# Fitting a nanobody to the UPF0235 protein ASD45_18415

How does a binder grip a surface where charged helices lie beside strands and a glycine-rich loop? It has to cover nonpolar atoms, satisfy backbone groups and accommodate neighbouring charges of opposite sign. That is the problem posed by this site on ASD45_18415, a UPF0235 protein from Hyphomicrobiales.

Target sequence: MNPRPWLAVAGGVMLEVRLTPKGGRDAIDGVETLSDGRSVLKVRVRAAPREGEANEALCRLIAKSLSVALRDVALTGGATSRVKRLTISGDAPRLIAALEKLGASR

Starting nanobody: QVQLVETGGGLVQPGGSLRLSCTASGFYISFALMNWVRQAPGKGLEWLSGISPFGGTTSYADSVKGRFTISRDNAKNTLYLQMNSLQPDDTAVYFCARSPFRPASGSLENMDYWGQGTQVTVSS

Co-folded model of the target and the binder:
């Protein structure tokens, strides 16, 4: 669904994120529409740009923000890229409602 | 590109042990839900065990609980299955597989990547 960075599927939600490491604090900065028409959720983490550290901080922040267990968040694409794909297991309607609130934050 | 490669299969006597390995490339297993599945001759796929992202919460099918142990080494990006007290009916091709979501009720339908499998044969 353009322009949303998330999509409900069987089993949960797929989510696209633009991750900025060393961003001063862990924060979700809303939705950005890229020039090709795709949307991402902008996320900053304090963690250094070392691959495992920033990715783990991202997954922990998303889990906390969506009120899911960390084990329900998987990084399924973009491990070495600034744009990452997460998959969140759970009740898709509830997860979408939470993501809509996060995407509206400024 | 995602790739999973199983090793460690072979011939073992009843009561013996084997450790299977599954080396992943194209993603980090520490951030993924990983599974072991087997297919005995002439039978369907049987889910055996799973390990969650991060904290590594494990689960097991009743048929292997207490005998098999799933684990991983994040530094080597490798998943393991330690199999003890093997019996002839454990003879199968063993696969590792990634699932993007926690499967409902042990379903295999959501596995997005599979290894090519490694043969385990338990025979006198």
């Amino acid at each position: 669904m353009n322009p949303r960075p998330w999509l409900a599927v069987a089993g949960g939600v797929m989510l696209e994120v633009r991750l900025t490491p060393k961003g001063g604090r862990d924060a979700i900065d809303g939705v950005e529409t890229l020039s090709d028409g795709r949307s991402v959720l902008k996320v900053r983490v304090r963690a250094a740009p070392r691959e495992g550290e920033a990715n783990e901080a991202l997954c922990r922040l998303i889990a906390k923000s969506l009120s899911v267990a960390l084990r329900d968040v998987a990084l399924t694409g973009g491990a070495t890229s600034r744009v990452k794909r997460l998959t969140i297991s759970g009740d898709a309607p509830r997860l979408i409602a939470a993501l809509e609130k996060l995407g509206a934050s400024r | 590109q995602v790739q999973l490669v199983e090793t460690g299969g072979g011939l073992v006597q009843p009561g013996g042990s084997l450790r299977l390995s599954c080396t992943a490339s194209g993603f980090y297993i520490s951030f993924a839900l990983m599974n072991w599945v087997r297919q005995a001759p002439g039978k369907g796929l049987e889910w055996l065990s799973g390990i969650s992202p991060f904290g590594g919460t494990t689960s097991y099918a009743d048929s292997v609980k207490g005998r098999f142990t799933i684990s991983r080494d994040n530094a080597k990006n490798t998943l393991y299955l330690q199999m003890n007290s093997l019996q002839p009916d454990d003879t199968a091709v063993y696969f590792c597989a990634r699932s993007p979501f926690r499967p409902a009720s042990g379903s295999l339908e959501n596995m997005d990547y599979w290894g090519q499998g490694t043969q385990v044969t338990v025979s006198s």

All structures are computed, and each effect comes from comparing predicted interfaces, with nothing measured. Numbering runs sequentially along each chain rather than by an antibody scheme, and residues belong to the binder unless marked as the target's. Each step alters the working design, the best one so far.

## Step 1: Y28->S

Q: Y28, in CDR1, hydrogen-bonds to target E51 and rests against target E51 and A79. How would predicted binding shift if the binder took on Y28->S?

A: It would likely weaken sharply, and no reliable pose emerges. Serine is probably too short to supply contacts that the starting design relies on.

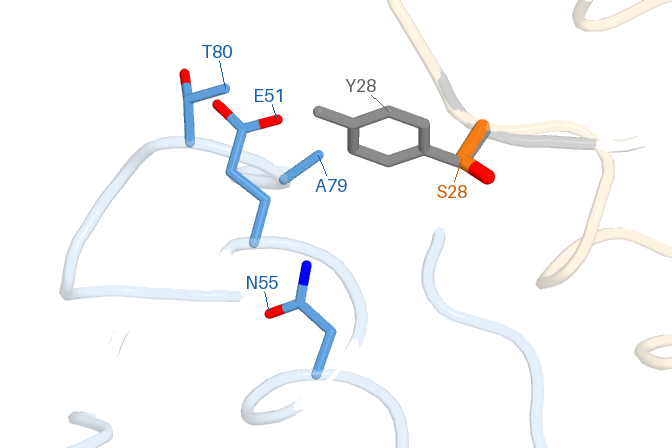
Y28->S laid onto the earlier pose, with the old side chain gray, the new one orange and target E51, N55, A79 and T80 blue. In every panel, a dashed line is a polar contact in that particular model; the text follows the consensus of the predictions, so the two can differ.

## Step 2: F101->V

Q: F101, in CDR3, nestles among target V9, G11, G12, V13, T87, I88 and S89. If F101->V were made, would you expect a stronger or weaker binder?

A: Much weaker, the prediction says, with the binder's placement uncertain. Valine is hydrophobic too, but presumably cannot span the target's loop and strands as the ring does.

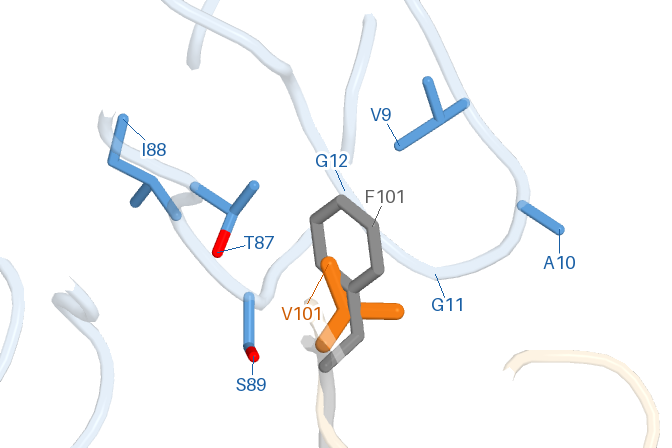
F101->V beside target V9, G11, G12, T87, I88 and S89.

## Step 3: A32->R/F101->D

Q: A32, in CDR1, only grazes target A74, while F101 lies between loop and strand. In what direction, if any, would A32->R/F101->D move predicted binding?

A: Steeply downward, leaving no dependable model of the complex. Burying aspartate in the ring's place is probably costly, though arginine could also crowd the target strand.

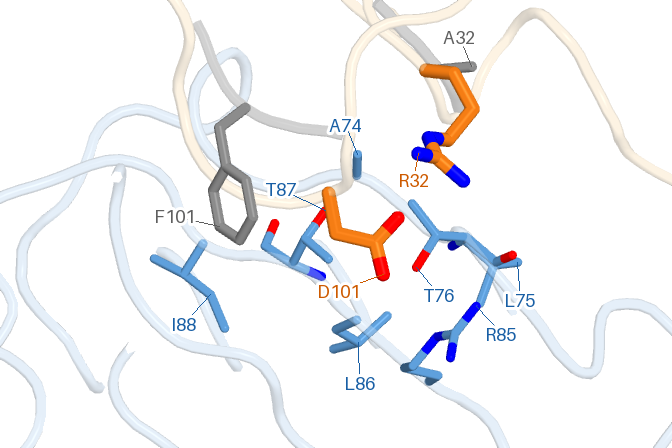
A32->R/F101->D laid onto the earlier pose, near target A74, L75, T76, T87 and I88.

## Step 4: Y28->D/R102->P

Q: Y28 contacts target E51 and A79. R102, in CDR3, forms a salt bridge with target D72 and a backbone hydrogen bond to target S89, close to the like charge of target R71. Up, down or flat: how does Y28->D/R102->P affect predicted binding?

A: Far down, without a trustworthy pose. Aspartate may repel target E51, and proline gives up both the positive charge and the backbone NH. Either could be responsible.

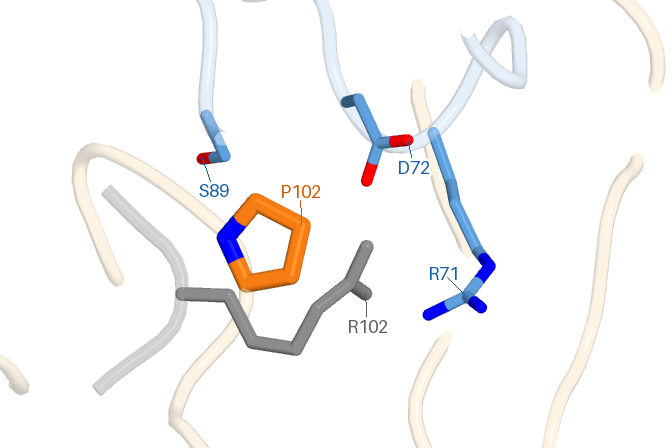
R102->P beside target R71, D72 and S89.

## Step 5: A32->I/R102->Y

Q: A32 scarcely reaches target A74, and R102 sits by target R71, D72 and S89. How would predicted binding shift with A32->I/R102->Y?

A: It would probably strengthen, and this becomes the working design. I32 packs against target A74, while Y102 leans on target R71 and keeps the backbone bond. The salt bridge goes, as do the contacts of P53 with target A74 and F54 with target E56. New packing may outweigh these losses, but this step alone cannot assign the credit.

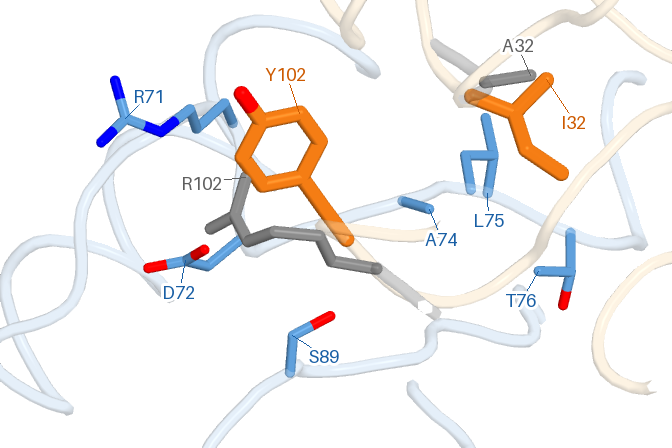
A32->I/R102->Y beside target R71, D72, A74 and S89.

## Step 6: Y102->D

Q: Y102 lies against target R71 and bonds through its backbone to target S89. Would you expect Y102->D to give a stronger or weaker binder?

A: Weaker, as modelled. The backbone bond survives, but the packing is lost and D102 sits near target D72, where the negative charges likely repel.

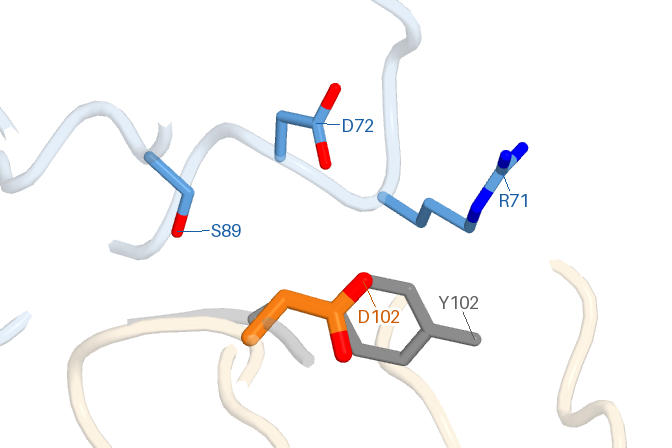
Y102->D beside target R71, D72 and S89.

## Step 7: Y28->N/P100->Y

Q: Y28 still meets target E51 and A79. P100, in CDR3, touches target T87 and makes a backbone hydrogen bond to it. In what direction, if any, would Y28->N/P100->Y move predicted binding?

A: Downward by a wide margin, with the pose unresolved. Asparagine may lack reach, or losing proline may loosen CDR3; the effects cannot be separated.

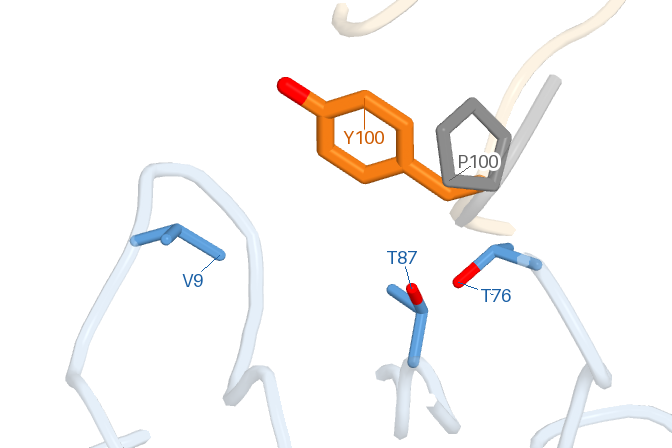
P100->Y beside target V9, T76 and T87.

## Step 8: G26->P/F101->Y

Q: G26, in CDR1, brushes target A79, and F101 sits between the target's V9 loop and T87 strand. Up, down or flat: what does G26->P/F101->Y do to predicted binding?

A: Down, heavily, and no convincing complex appears. The added hydroxyl may fit poorly in a snug site, or proline may distort CDR1.

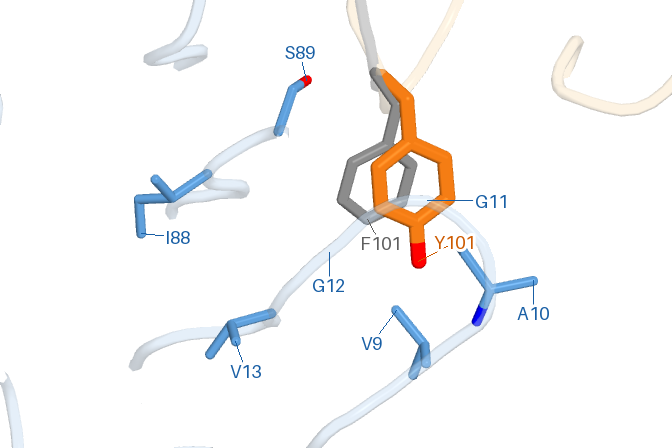
F101->Y laid onto the earlier pose, near target V9, G11, G12, V13, I88 and S89.

## Step 9: F31->D/P100->T

Q: F31, in CDR1, covers target G52, N55, E56 and L75, pairing backbone to backbone with the last. P100 holds target T87. How would predicted binding shift with F31->D/P100->T?

A: It would likely weaken greatly, and the binder cannot be placed reliably. An acid replacing a ring beside target E56 is a plausible cause, although threonine may also reshape CDR3.

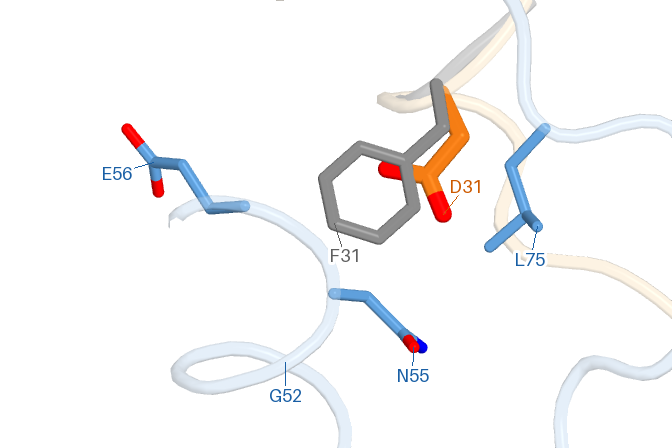
F31->D laid onto the earlier pose, near target G52, N55, E56 and L75.

## Step 10: Y102->R

Q: Y102 contacts target R71 and S89. If Y102->R were made, would you expect a stronger or weaker binder?

A: Stronger, by prediction, and the working design takes it on. R102 regains the salt bridge with target D72, packs along target R71 and keeps its backbone bond, while F54 again meets target E56. The charge pair seems to outweigh the nearby repulsion. Only A32->I now differs from the start, so isoleucine appears to account for the gain in step 5.

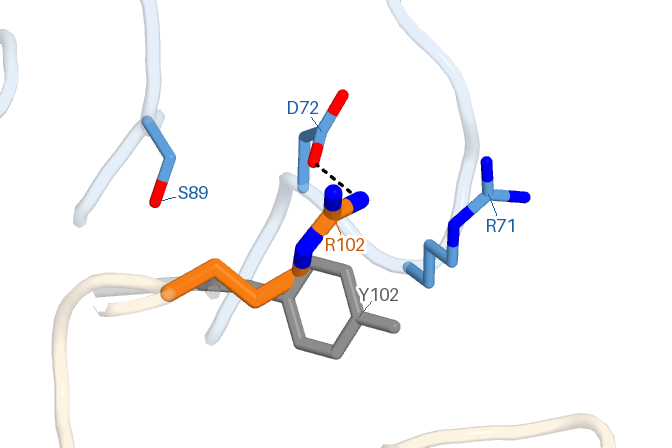
Y102->R beside target R71, D72 and S89.

## Step 11: S52->E/N110->Y

Q: Neither S52, in CDR2, nor N110, in CDR3, touches the target consistently. In what direction, if any, would S52->E/N110->Y move predicted binding?

A: Upward, and both replacements are carried forward. E52 settles against target R71. Y110 covers target A10 and G11 and hydrogen-bonds to that glycine's backbone. P100 also gains packing with target T76, and R102 with target D72. The wider footprint probably helps, though neither replacement is tested alone.

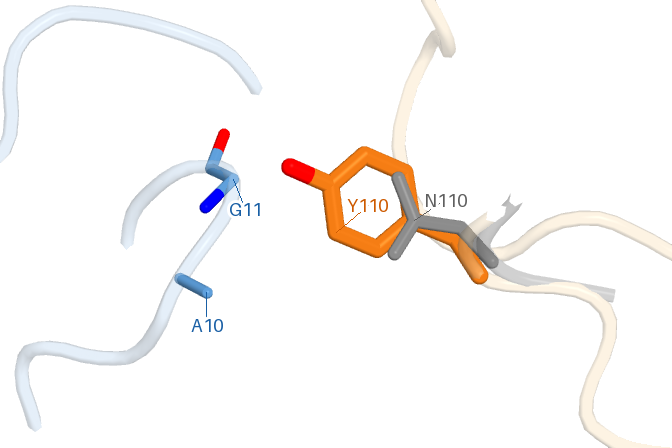
N110->Y beside target A10 and G11.

## Step 12: I32->A/M111->F

Q: I32 presses on target A74, while M111, in CDR3, has no lasting target contact. Up, down or flat: how does I32->A/M111->F affect predicted binding?

A: Far down. A32 hardly reaches target A74, and F111 finds no steady partner. P100 loses its packing with target T76 and T87, and Y110 its bond to target G11. Losing isoleucine likely hurts, and phenylalanine may disturb CDR3 indirectly.

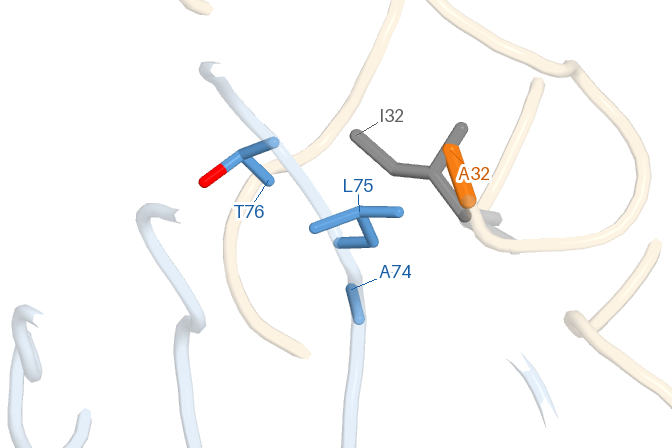
I32->A beside target A74, L75 and T76.

## Step 13: R102->E

Q: R102 touches target R71, D72 and S89, with its salt bridge and backbone bond intact. How would predicted binding shift if the binder took on R102->E?

A: It would likely weaken severely, with no credible pose. As with aspartate here, repulsion from target D72 seems to count for more than any attraction to target R71.

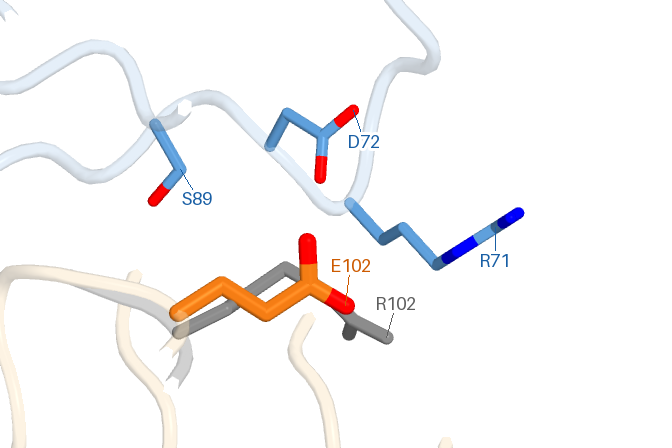
R102->E laid onto the earlier pose, near target R71, D72 and S89.

## Step 14: Y28->H

Q: In the current working design, Y28 rests only on target A79. Would you expect Y28->H to give a stronger or weaker binder?

A: Neither; predicted binding is comparable, so Y28 stays. H28 keeps that contact, though Y110 loses its bond to target G11. A smaller ring apparently suffices here.

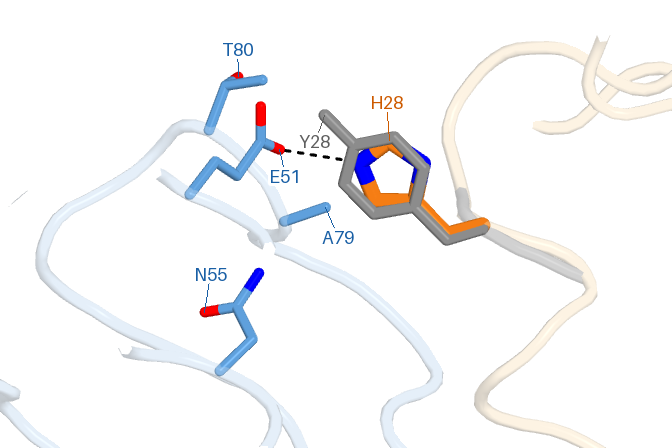
Y28->H beside target E51, N55, A79 and T80.

## Step 15: Y28->R/F54->W

Q: Y28 touches target A79, and F54, in CDR2, lies on the target's helical residues E56, C59 and L70. In what direction, if any, would Y28->R/F54->W move predicted binding?

A: It stays about level, and neither replacement is kept. W54 retains the packing and adds hydrogen bonds to the backbone of target L70 and V73. However, R28 makes no steady contact, F31 loses packing with target E56, and R98 with target T76. Gains and losses may cancel.

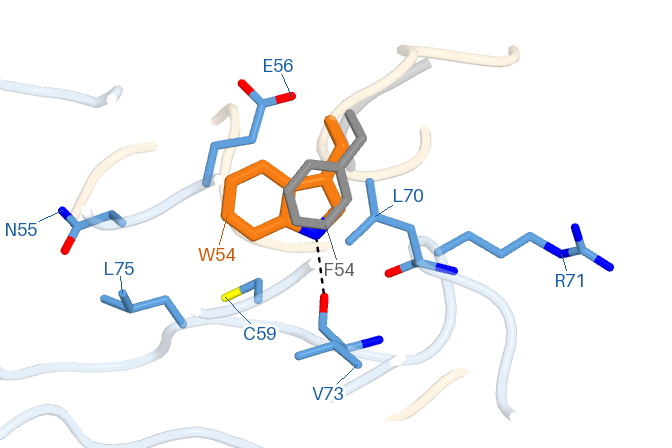
F54->W beside target E56, C59, L70 and V73.

## Step 16: Y28->F

Q: Y28 still sits against target A79. Up, down or flat: how does Y28->F affect predicted binding?

A: Essentially flat, so the working design is unchanged. F28 touches target A79 and T80, and the tyrosine hydroxyl seems dispensable in this background.

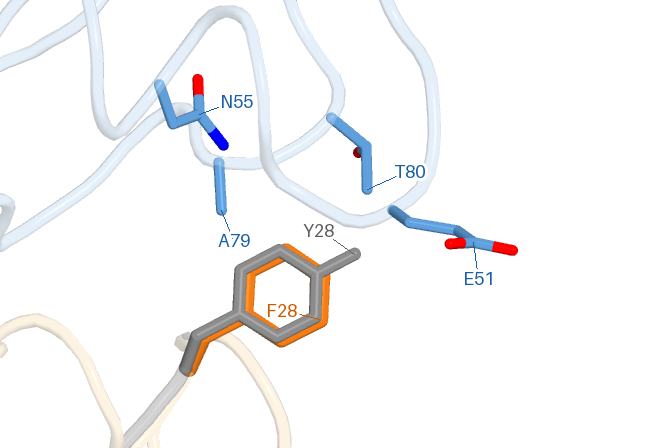
Y28->F beside target E51, N55, A79 and T80.

## Step 17: R98->H

Q: R98, in CDR3, lies against target T76 and hydrogen-bonds to its backbone. How would predicted binding shift with R98->H?

A: It would likely weaken a great deal. H98 has no steady contact and the binder shifts. P100 loses packing with target T76, R102 loses packing with target D72, and the bond from Y110 to target G11 breaks. Arginine's long reach probably holds CDR3 in position.

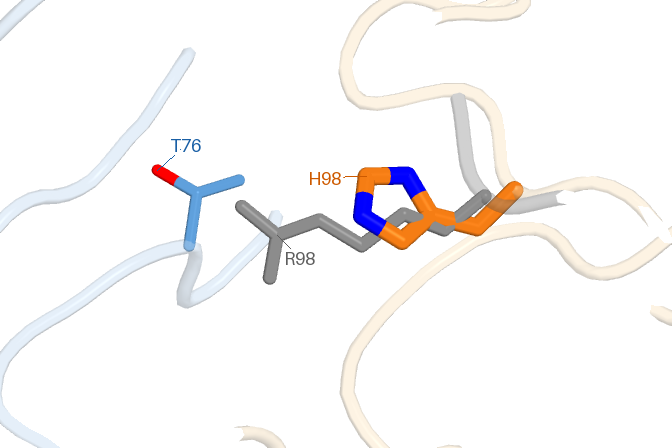
R98->H beside target T76.

## Step 18: R98->D/F101->K

Q: R98 grips target T76, and F101 fills the space between the target's V9 loop and T87 strand. If R98->D/F101->K were made, would you expect a stronger or weaker binder?

A: Far weaker in the prediction, which offers no secure pose. Aspartate cannot donate arginine's hydrogen bond, and lysine brings charge to a largely nonpolar site. Both may contribute.

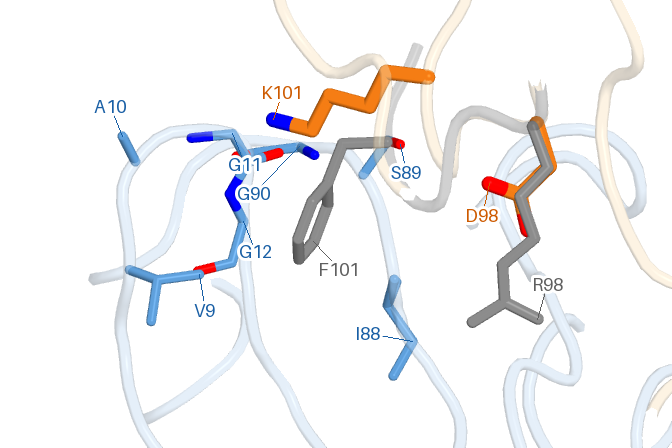
R98->D/F101->K laid onto the earlier pose, near target V9, G11, G12, I88 and S89.

## What this target wants from a binder

The best design overall comes from step 11. It carries A32->I/S52->E/N110->Y and is predicted to bind far better than the start.

Final sequence: QVQLVETGGGLVQPGGSLRLSCTASGFYISFILMNWVRQAPGKGLEWLSGIEPFGGTTSYADSVKGRFTISRDNAKNTLYLQMNSLQPDDTAVYFCARSPFRPASGSLEYMDYWGQGTQVTVSS

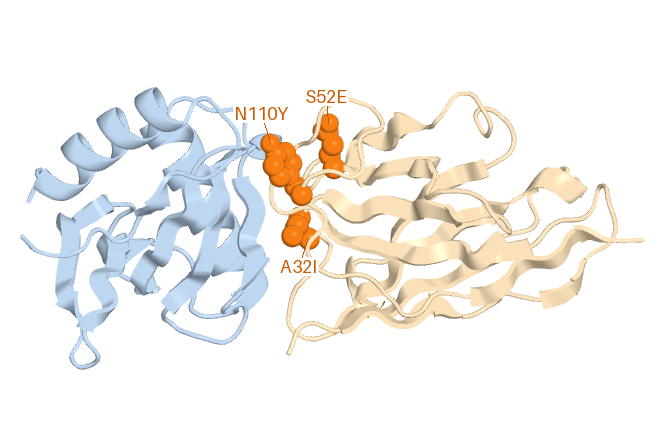
The whole final complex, with the target pale blue, the binder pale orange and the side chains that differ from the start as orange spheres.

The predictions favor a CDR3 anchored by arginine at 98, reaching the backbone of target T76, phenylalanine at 101, between loop and strand, and arginine at 102, paired with target D72. They also favor the nonpolar bulk of isoleucine at 32 against target A74 and, as a pair, E52 beside target R71 with Y110 over target A10 and G11.

F31, F54 and P100 supply further packing, though none is varied alone. Position 28 accepts tyrosine, histidine or phenylalanine in the final background, whereas serine fares badly in the starting one.

The predictions argue against an acid at 102 and against shortening 98 to histidine or 101 to valine. Polar or charged side chains at 101 also look unpromising, although that evidence comes only from paired replacements.